The target here was a NUDIX hydrolase from Cytophagia, a member of a family best known for cleaving nucleoside diphosphates linked to other groups.

Target sequence: MTQIDAKISEAYGQKLRVRVCGVCIKDNQILLVHHKSLGKTGSLWAPPGGGMEYGESAKEAMIREFKEETGLTIDVKEFLFVHEYLDPPLHGIELFFLVHPVSGELNLGTDPEMPSDDQILTEVGYFDLDTLRAGQLESLHYVLQNSESIDALINRKGYFKYH

The binder was a 71-residue minibinder, and this was its starting form.

Starting design: MSEEKRKRIEELIEIIEKLLDQMELVEKVARYVRYAGDPYEEVKETEDKLMKLATEELIKAIKELIKVLNQ

Structure prediction before any mutation:
């Protein structure tokens, strides 16, 4: 019985993962990426982002992940806040940055070698945060669930742990 | 039904429920670590191995429950 729990912890636990997330605003809409099979509802809307790799700075990771997921080349304008996700055996730290597009065309990043059923990312686009919060609140990233407006989000500073 | 048999049935039901919860956890953890940057192939291989183990234990528990019920 406890063997499965121990194997899960051995495989994925005892590791602190760092993600970077980019808040990109255009015409009072926020750029979000949809992830299937994540979150309480099996659906997660979050800003573009991903894991920091050893040897790269947070800004380098932010630019790389944004290009991979959205096709956009961005300028990283400022650091906003840190969000901690601690739900054993998982432990993550997310660094949020305000970003602006510089070039490129918006498109959903996919891994062409993965079957479509295994692709996690399903959609990318600019969305009205109020509309998403009213209709899909529990499918939003925790920081979006806890930001009543885009202004509240981009003026958020400090450390937050909503989970 | 004897007290011993009743307790064994309850025990097996709890084992089965725990295994089902663990199978859900295997999926949840795999999805999060992919989101957090873990490589796809490594996560897929690990998820498949863990799900196979959980499935094998589930089958054993169900067979034992059927055996006890038929006593």
């Amino acid at each position: 019985m406890t063997q499965i729990d121990a194997k899960i912890s051995e495989a994925y636990g005892q590791k602190l993962r760092v993600r970077v997330c980019g808040v990109c605003i255009k015409d009072n809409q926020i750029l979000l990426v949809h992830h299937k099979s994540l979150g309480k509802t099996g659906s997660l809307w979050a800003p573009p982002g991903g894991g920091m790799e050893y040897g790269e700075s947070a800004k380098e990771a932010m630019i790389r992940e944004f290009k991979e997921e959205t096709g956009l080349t961005i300028d990283v304008k400022e650091f906003l806040f840190v969000h901690e996700y601690l739900d054993p055996p998982l432990h993550g730290i997310e660094l949020f940055f305000l970003v602006h597009p510089v070039s490129g065309e918006l498109n959903l990043g996919t891994d062409p070698e993965m079957p479509s059923d295994d692709q996690i990312l399903t959609e990318v686009g600019y969305f009205d945060l109020d509309t998403l919060r009213a209709g899909q609140l529990e499918s939003l990233h925790y920081v979006l669930q806890n930001s009543e407006s885009i202004d509240a989000l981009i003026n958020r500073k400090g450390y937050f742990k909503y989970h | 039904m004897s007290e011993e048999k009743r307790k064994r049935i309850e025990e097996l039901i709890e084992i089965i429920e725990k295994l089902l919860d663990q199978m859900e956890l295997v999926e949840k953890v795999a999805r999060y670590v992919r989101y957090a940057g873990d490589p796809y192939e490594e996560v897929k291989e690990t998820e498949d191995k863990l799900m196979k183990l959980a499935t094998e234990e589930l089958i054993k528990a169900i067979k034992e429950l059927i055996k006890v019920l038929n006593q």

Both the structures and the verdicts on binding below were computed; none was measured in an experiment.

In the starting model, the binder's first helix supplied most of the interface. Near its beginning, Gln22 hydrogen-bonded to the target's Asp5, and Leu25, Val26 and Val29 lay against the target's Ile8. Further along, Tyr32 rested on the target's Tyr85 and Leu90, and Tyr35 reached the target's Arg19 and Glu94. Asp38, in the loop that follows, formed salt bridges with the target's Lys15 and Arg17. The second helix added Tyr40, near the target's Met114 and Asp118, and Leu50, against the target's Lys7 and Ile8. This design was the first baseline. Each variant was compared with the baseline of its moment and replaced it only if predicted to bind better.

The first variant carried Tyr35→Trp, Ala36→Leu and Leu50→Val. Tyr35 hydrogen-bonded to the target's Arg19 and Glu94 and packed against His35, Leu38 and Leu44; Ala36 lay on Arg17 and Arg19, and Leu50 on Lys7 and Ile8. What was modeled in this case appeared to impair binding to the target severely, so the baseline stayed. The model could not place the variant reliably, leaving no new contacts to read. One plausible factor is size: Trp and Leu are both bulkier than the residues they replaced.

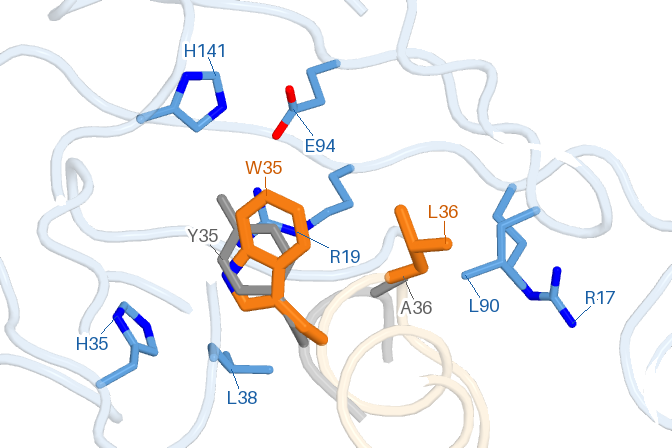
Tyr35→Trp and Ala36→Leu near the target's Arg17, Arg19, His35 and Glu94, with the old side chains in gray, the new ones in orange and the target's residues in blue. These views use one predicted model apiece and draw its polar contacts as dashes; the text follows the consensus of the predictions, so the two can differ.

The next variant combined Val29→Phe, Ala36→Thr and Thr46→Val. Val29 touched the target's Ile8, Tyr12 and Leu90, Ala36 lay on Arg17 and Arg19, and Thr46 sat against Tyr12. Curator note: with these mutations in place, the binder plausibly bound the target much worse, and the baseline was kept. No dependable placement emerged. Phe is much larger than Val, which may have been too much for the space at position 29, though the three changes cannot be separated.

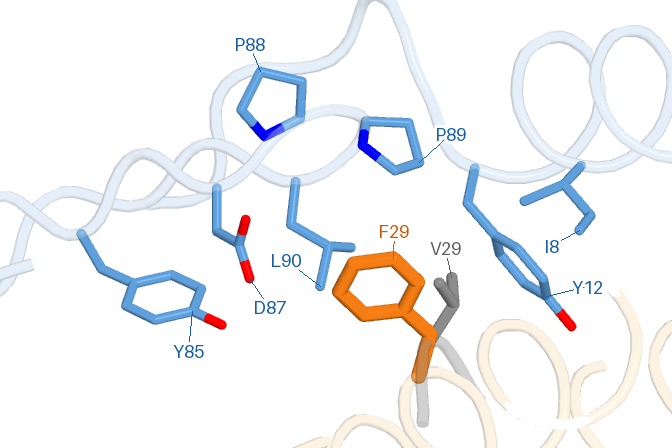
Val29→Phe laid onto the earlier design's pose, near the target's Ile8, Tyr12 and Leu90.

Ile15→Leu and Glu17→Gln came next, both in the first helix, where neither original residue held a steady contact with the target. If this pair was introduced into the binder, binding to the target was predicted to weaken greatly, and the baseline did not change. The interface could not be modeled with confidence, and since neither position touched the target, the contacts do not explain the result.

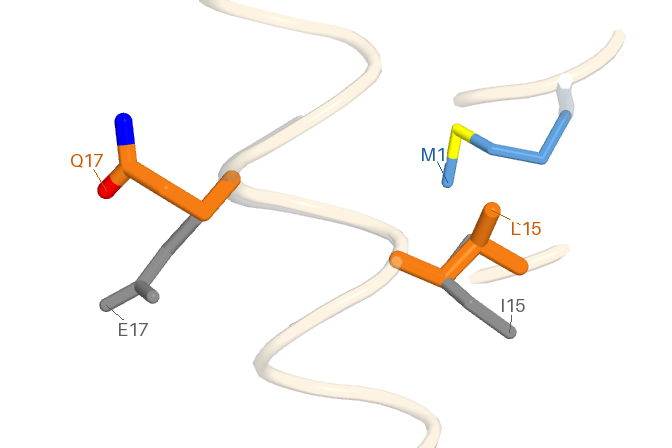
Ile15→Leu and Glu17→Gln laid onto the earlier design's pose, near the target's Met1.

Another variant paired Val26→Phe with Leu53→Met. Val26 packed on the target's Ile8, and Leu53 on its Lys7. With both mutations, the modeled association with the target seemed to deteriorate, and the baseline held. Phe26 still met Ile8, but Met53 made only marginal contact with Lys7, and Gln22 no longer packed on Asp5. These small losses may have outweighed a new contact between the binder's Arg34 and the target's Met114.

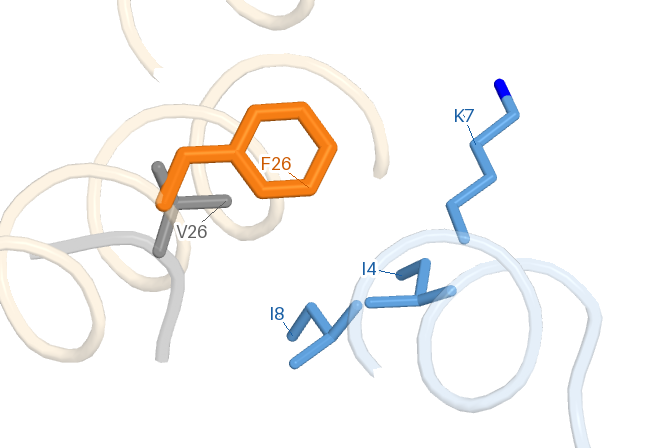
Val26→Phe near the target's Ile4, Lys7 and Ile8.

Leu19→Lys, Val43→Phe and Leu50→Tyr followed. Leu19 and Val43 had only fleeting contact with the target's Ile4 and Tyr12, while Leu50 packed on Lys7 and Ile8. For binding to the target, this set was predicted to be detrimental, and the baseline stayed. Tyr50 kept Lys7 but lost Ile8, Lys19 found no steady partner, and Phe43 remained peripheral. Gln22 also lost its hydrogen bond to Asp5. Tyr40 gained contact with Glu113, but probably not enough to offset the weaker grip on the target's first helix.

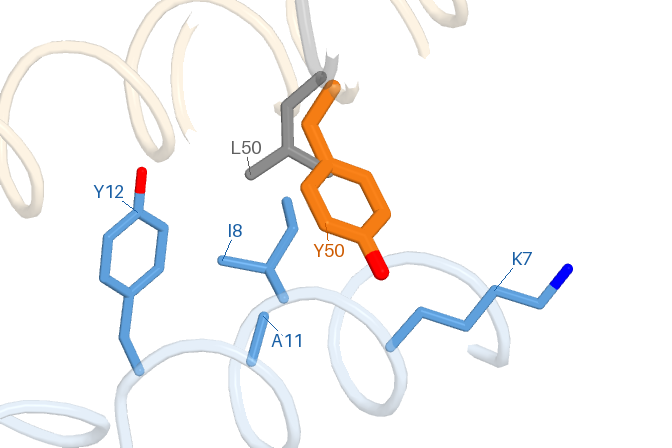
Leu50→Tyr near the target's Lys7, Ile8, Ala11 and Tyr12.

In the variant with Lys28→Arg, Tyr35→Leu and Tyr40→Arg, the original Lys28 formed a salt bridge with the target's Asp87. Tyr35 held Arg19 and Glu94, and Tyr40 packed on Met114 and hydrogen-bonded to Asp118. What was modeled here appeared to impair binding to the target badly, so nothing was carried forward. The new side chains had no trustworthy positions. Leu cannot make the side-chain hydrogen bonds that Tyr35 made, which may have contributed.

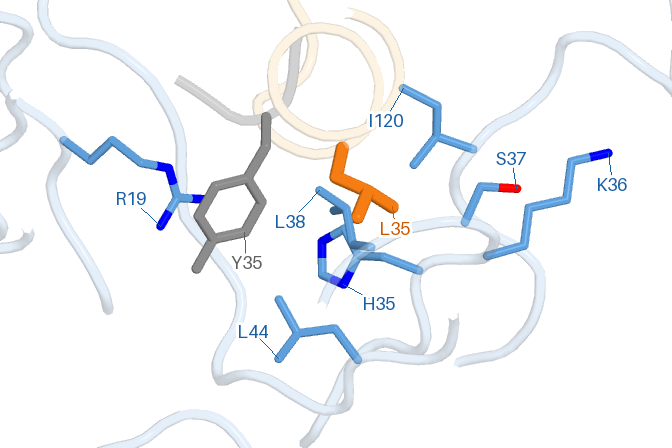
Tyr35→Leu laid onto the earlier design's pose, near the target's Arg19, His35, Leu38 and Leu44.

Glu14→Arg, Leu19→Phe and Tyr35→Glu were then combined. Glu14 had no steady contact, Leu19 only brushed the target's Ile4, and Tyr35 held its usual place by Arg19, His35, Leu38 and Leu44. Curator note: with this trio in place, the binder plausibly bound the target far worse, and the baseline was retained. No reliable pose was available. Glu could in principle attract Arg19, but it lacks the aromatic ring that covered the nonpolar neighbors, a possible reason for the loss.

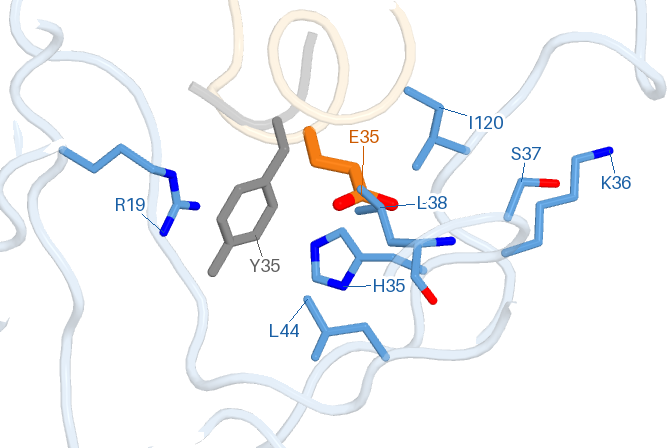
Tyr35→Glu laid onto the earlier design's pose, near the target's Arg19, His35, Leu38 and Leu44.

A further variant brought together Lys28→Trp, Val29→Leu and Tyr35→Arg. The old residues were the partner of Asp87, the one resting on Ile8, Tyr12 and Leu90, and the one beside Arg19 and Glu94. If these three were introduced, binding to the target was predicted to improve, and all three entered the new baseline. Trp28 packed on Leu38 and Leu90 and hydrogen-bonded to the backbone of Gly39, while Leu29 met Tyr12, Pro89 and Leu90. Arg35 sat uncomfortably near the like-charged Arg19 but hydrogen-bonded to His35. The added nonpolar surface at positions 28 and 29 is the likelier source of the gain, though the mutations were not tested apart.

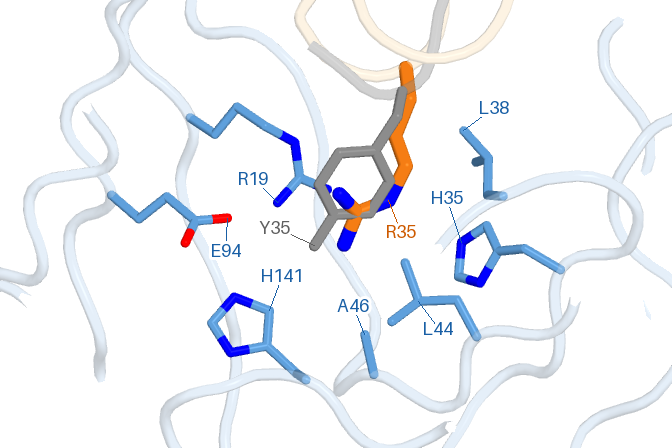
Tyr35→Arg near the target's Arg19, His35, Leu44 and Glu94.

On this new baseline, the mutations Gln22→Leu, Arg31→Val and Leu53→Tyr were made together. Gln22 hydrogen-bonded to the target's Asp5 and packed on Ile4 and Ile8, Arg31 lay on Leu38 and Ile120, and Leu53 on Ile4 and Lys7. With them, the predicted association with the target seemed to deteriorate sharply, and the baseline was unchanged. The complex could not be modeled dependably. Leu22 cannot hydrogen-bond to Asp5 through its side chain, which may be part of the cause.

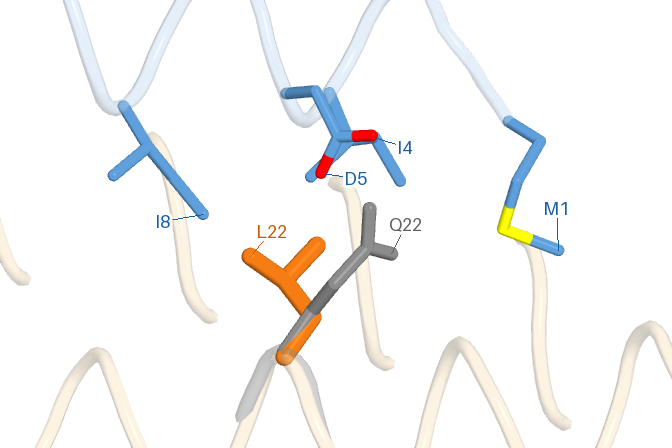
Gln22→Leu laid onto the earlier design's pose, near the target's Met1, Ile4, Asp5 and Ile8.

Next came Gln22→Ile, Leu29→Ser and Arg31→Val. The residues replaced were again the partner of Asp5 and the one covering Leu38 and Ile120, along with Leu29, which packed on the target's Tyr12, Pro89 and Leu90. For binding to the target, this combination was predicted to be strongly detrimental, and the baseline stood. The predicted pose was too uncertain to interpret. Ser is small and polar, a poor match for the nonpolar surface that Leu29 covered.

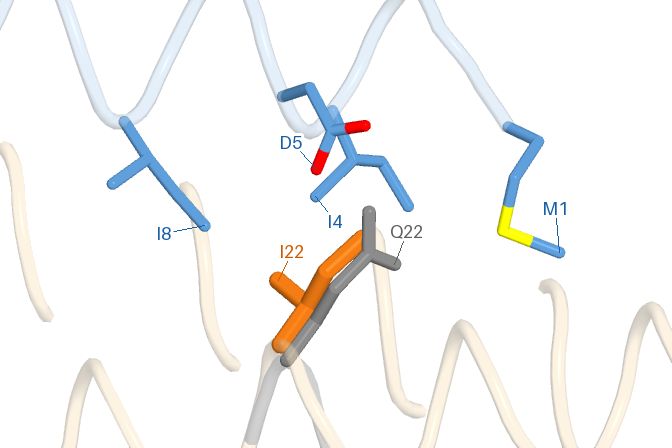
Gln22→Ile laid onto the earlier design's pose, near the target's Met1, Ile4, Asp5 and Ile8.

Lys18→Ala, Val26→Glu and Tyr32→Phe made up another variant. Lys18 formed a salt bridge with the target's Asp5, Val26 packed on Ile8, and Tyr32 on Tyr85 and Leu90. What was modeled in this case appeared to impair binding to the target heavily, and the baseline remained. No firm interface was predicted. Removing a charge that faced Asp5 and placing an acid against Ile8 both look unfavorable; Phe32 kept an aromatic ring, so its share is unclear.

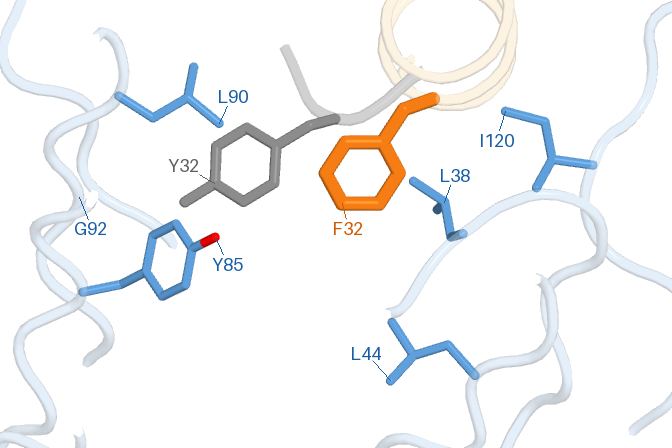
Tyr32→Phe laid onto the earlier design's pose, near the target's Leu38, Tyr85 and Leu90.

The following variant held Tyr32→His, Arg34→Gln and Gly37→Ala. Tyr32 rested on the target's Tyr85 and Leu90, Arg34 formed salt bridges with Asp111 and Glu113, and Gly37 had slight contact with Gly51. Curator note: with these mutations, the binder plausibly bound the target much worse, and none was kept. The model gave no confident arrangement. Gln is uncharged and cannot form the two salt bridges of Arg34, a reasonable partial explanation.

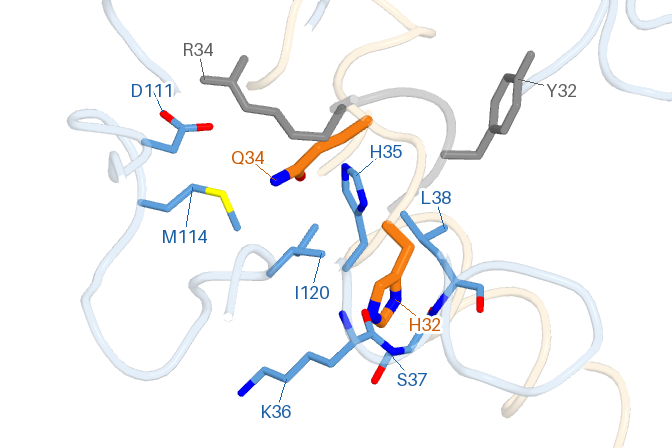
Tyr32→His and Arg34→Gln laid onto the earlier design's pose, near the target's His35, Leu38, Asp111 and Ile120.

Ala36→Asn was then paired with Asp38→Glu. Ala36 packed on the target's Arg17 and Arg19, and Asp38 formed salt bridges with Lys15 and Arg17. If the two were introduced together, binding to the target was predicted to weaken greatly, so the baseline was kept. There was no reliable pose, and because Glu keeps the negative charge of Asp, the known contacts do not account for so large a loss.

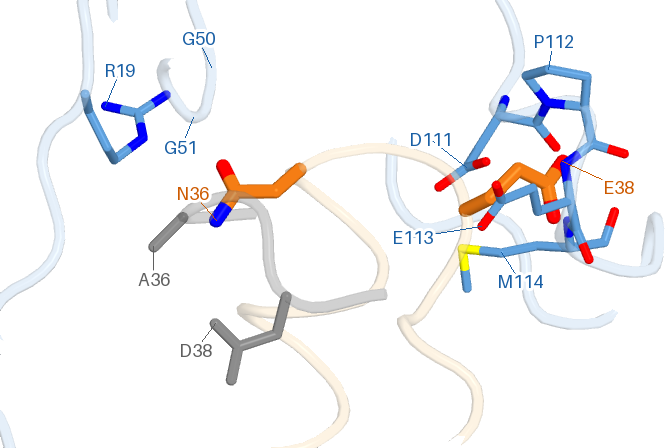
Ala36→Asn and Asp38→Glu laid onto the earlier design's pose, near the target's Arg19, Gly50, Gly51 and Glu113.

Tyr32→Trp and Leu53→Glu came together in the next variant. Tyr32 lay against the target's Tyr85 and Leu90, and Leu53 against Ile4 and Lys7. With both, the modeled association with the target seemed to improve, and both mutations joined the baseline. Trp32 kept the same two partners, while Glu53 gave up Ile4 but formed a salt bridge with Lys7. That opposite-charge pairing offers a plausible reason, although the larger ring at position 32 may also have helped.

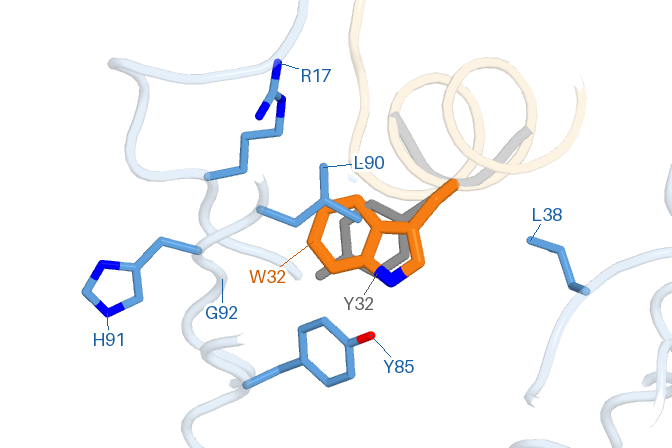
Tyr32→Trp near the target's Leu38, Tyr85, Leu90 and Gly92.

From there, Arg34→Lys, Asp38→Pro and Glu47→Arg were introduced. Arg34 bridged to the target's Asp111 and Glu113, Asp38 to Lys15 and Arg17, and Glu47 only grazed Tyr12. For binding to the target, this set was predicted to be detrimental, and the baseline did not move. Lys34 kept Asp111 but lost Glu113, and Pro38 had no steady contact. Arg47 gained a salt bridge with Asp118, yet this probably did not repay the loss of the acid that had faced two basic residues.

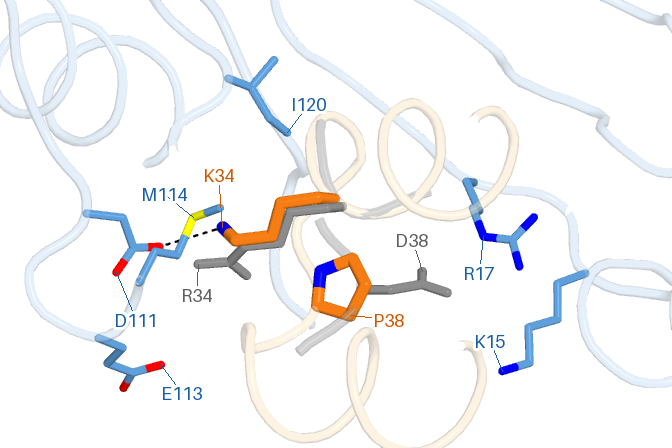
Arg34→Lys and Asp38→Pro near the target's Lys15, Arg17, Asp111 and Glu113.

Arg31→Lys and Asp38→Glu formed the next pair. Arg31 packed on the target's Ser37, Leu38 and Ile120, and Asp38 again bridged to Lys15 and Arg17. What was modeled here appeared to leave binding to the target about the same, so the baseline was not replaced. Lys31 kept all three neighbors and Glu38 both salt bridges, though Arg34 lost its bridge to Glu113. Each replacement preserved its residue's charge, which fits the small effect.

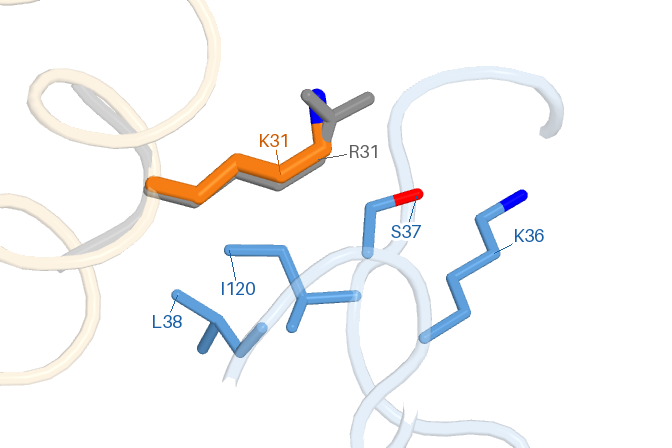
Arg31→Lys near the target's Ser37, Leu38 and Ile120.

Leu29→Ala, Trp32→Tyr and Arg35→Tyr were combined next, the latter two restoring starting residues. Leu29 packed on the target's Tyr12, Pro89 and Leu90, Trp32 on Tyr85 and Leu90, and Arg35 on Arg19 and His35. Curator note: with these in place, the binder plausibly bound the target worse, and the baseline was retained. Tyr35 regained its hydrogen bond to Glu94 and Tyr32 kept its partners, but Ala29 reached only Tyr12. The smaller side chain at position 29 is a likely contributor.

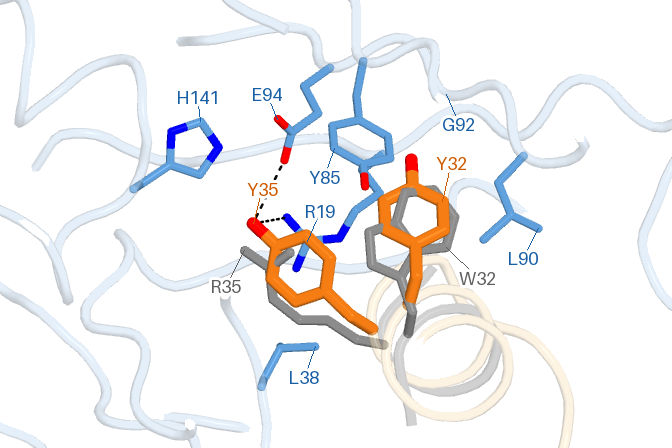
Trp32→Tyr and Arg35→Tyr near the target's Arg19, Tyr85, Leu90 and Glu94.

Gln22→Asn, Ala36→Asn and Ala54→Ile were also made together. Gln22 hydrogen-bonded to the target's Thr2 and Asp5 and packed on Ile4 and Ile8, Ala36 lay on Arg17 and Arg19, and Ala54 scarcely met Ile4. If all three were introduced, binding to the target was predicted to improve, and all three were adopted. Asn22 kept Asp5 and Ile8, Asn36 kept Arg17, and Ile54 packed on Ile4. That added nonpolar contact may explain the gain, but no variant isolated it.

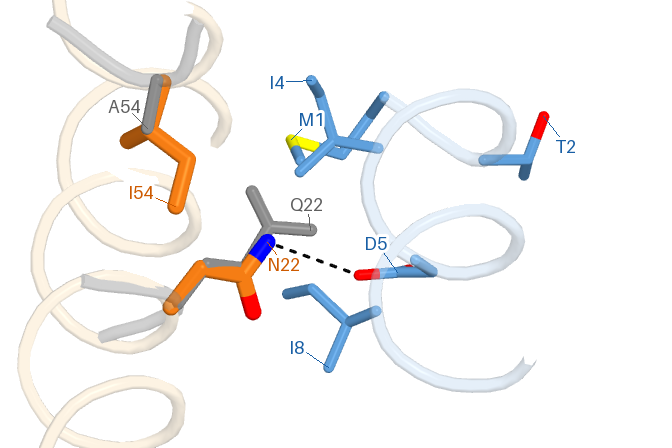
Gln22→Asn and Ala54→Ile near the target's Thr2, Ile4, Asp5 and Ile8.

That variant was the best design of all, predicted to bind far better than the starting one. It carried Gln22→Asn, Lys28→Trp, Val29→Leu, Tyr32→Trp, Tyr35→Arg, Ala36→Asn, Leu53→Glu and Ala54→Ile.

Final design: MSEEKRKRIEELIEIIEKLLDNMELVEWLARWVRRNGDPYEEVKETEDKLMKEITEELIKAIKELIKVLNQ

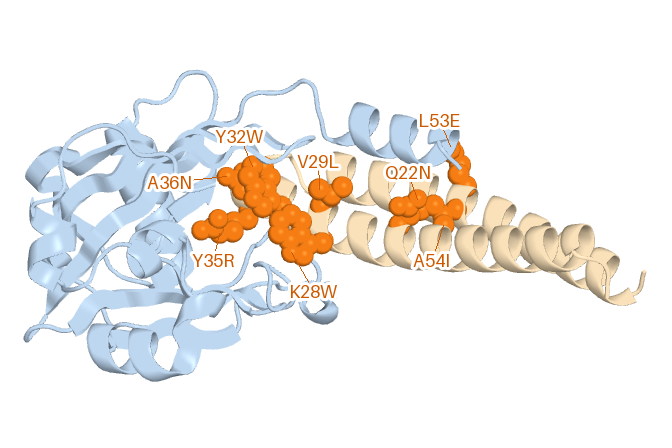
The whole final complex, with the target in pale blue, the binder in pale orange and the side chains that differ from the start shown as orange spheres.

Taken together, the predictions favored a first helix that lays nonpolar side chains along the target's Tyr12, Leu38, Tyr85, Pro89 and Leu90. Trp28, Leu29 and Trp32 did this in the final model. Position 29 seemed to want a mid-sized aliphatic residue, since Phe, Ser and Ala all appeared in weaker variants. Position 32 did best with a large aromatic, though the variants with Phe, His or a return to Tyr each carried other mutations too.

Around this strip, the predictions favored matching the target's charges. An acid at 38 suited Lys15 and Arg17; Glu served about as well as Asp in one pairing but appeared in a much weaker variant in another, while Pro lost the contact. Arg34 suited Asp111 and Glu113, and Glu53 suited Lys7. A basic residue at 31 looked sound, as Lys matched Arg and Val appeared only in weak variants. Position 22 favored a polar side chain able to reach Asp5, while Leu and Ile there accompanied large losses.

Against the target's first helix, Val26, Leu50 and Ile54 offered nonpolar contact near Ile4 and Ile8, and the replacements tried at 26 and 50 all came in weaker variants. Two positions call for caution. Arg35 belonged to an improved design despite sitting near Arg19, and Asn36 appeared in both a much weaker variant and the best one, so its value may depend on its companions. The predictions advise against acids facing Ile8, small residues at 29 and the loss of charges that pair with the target, but most mutations were tried in groups, and these lessons remain tentative.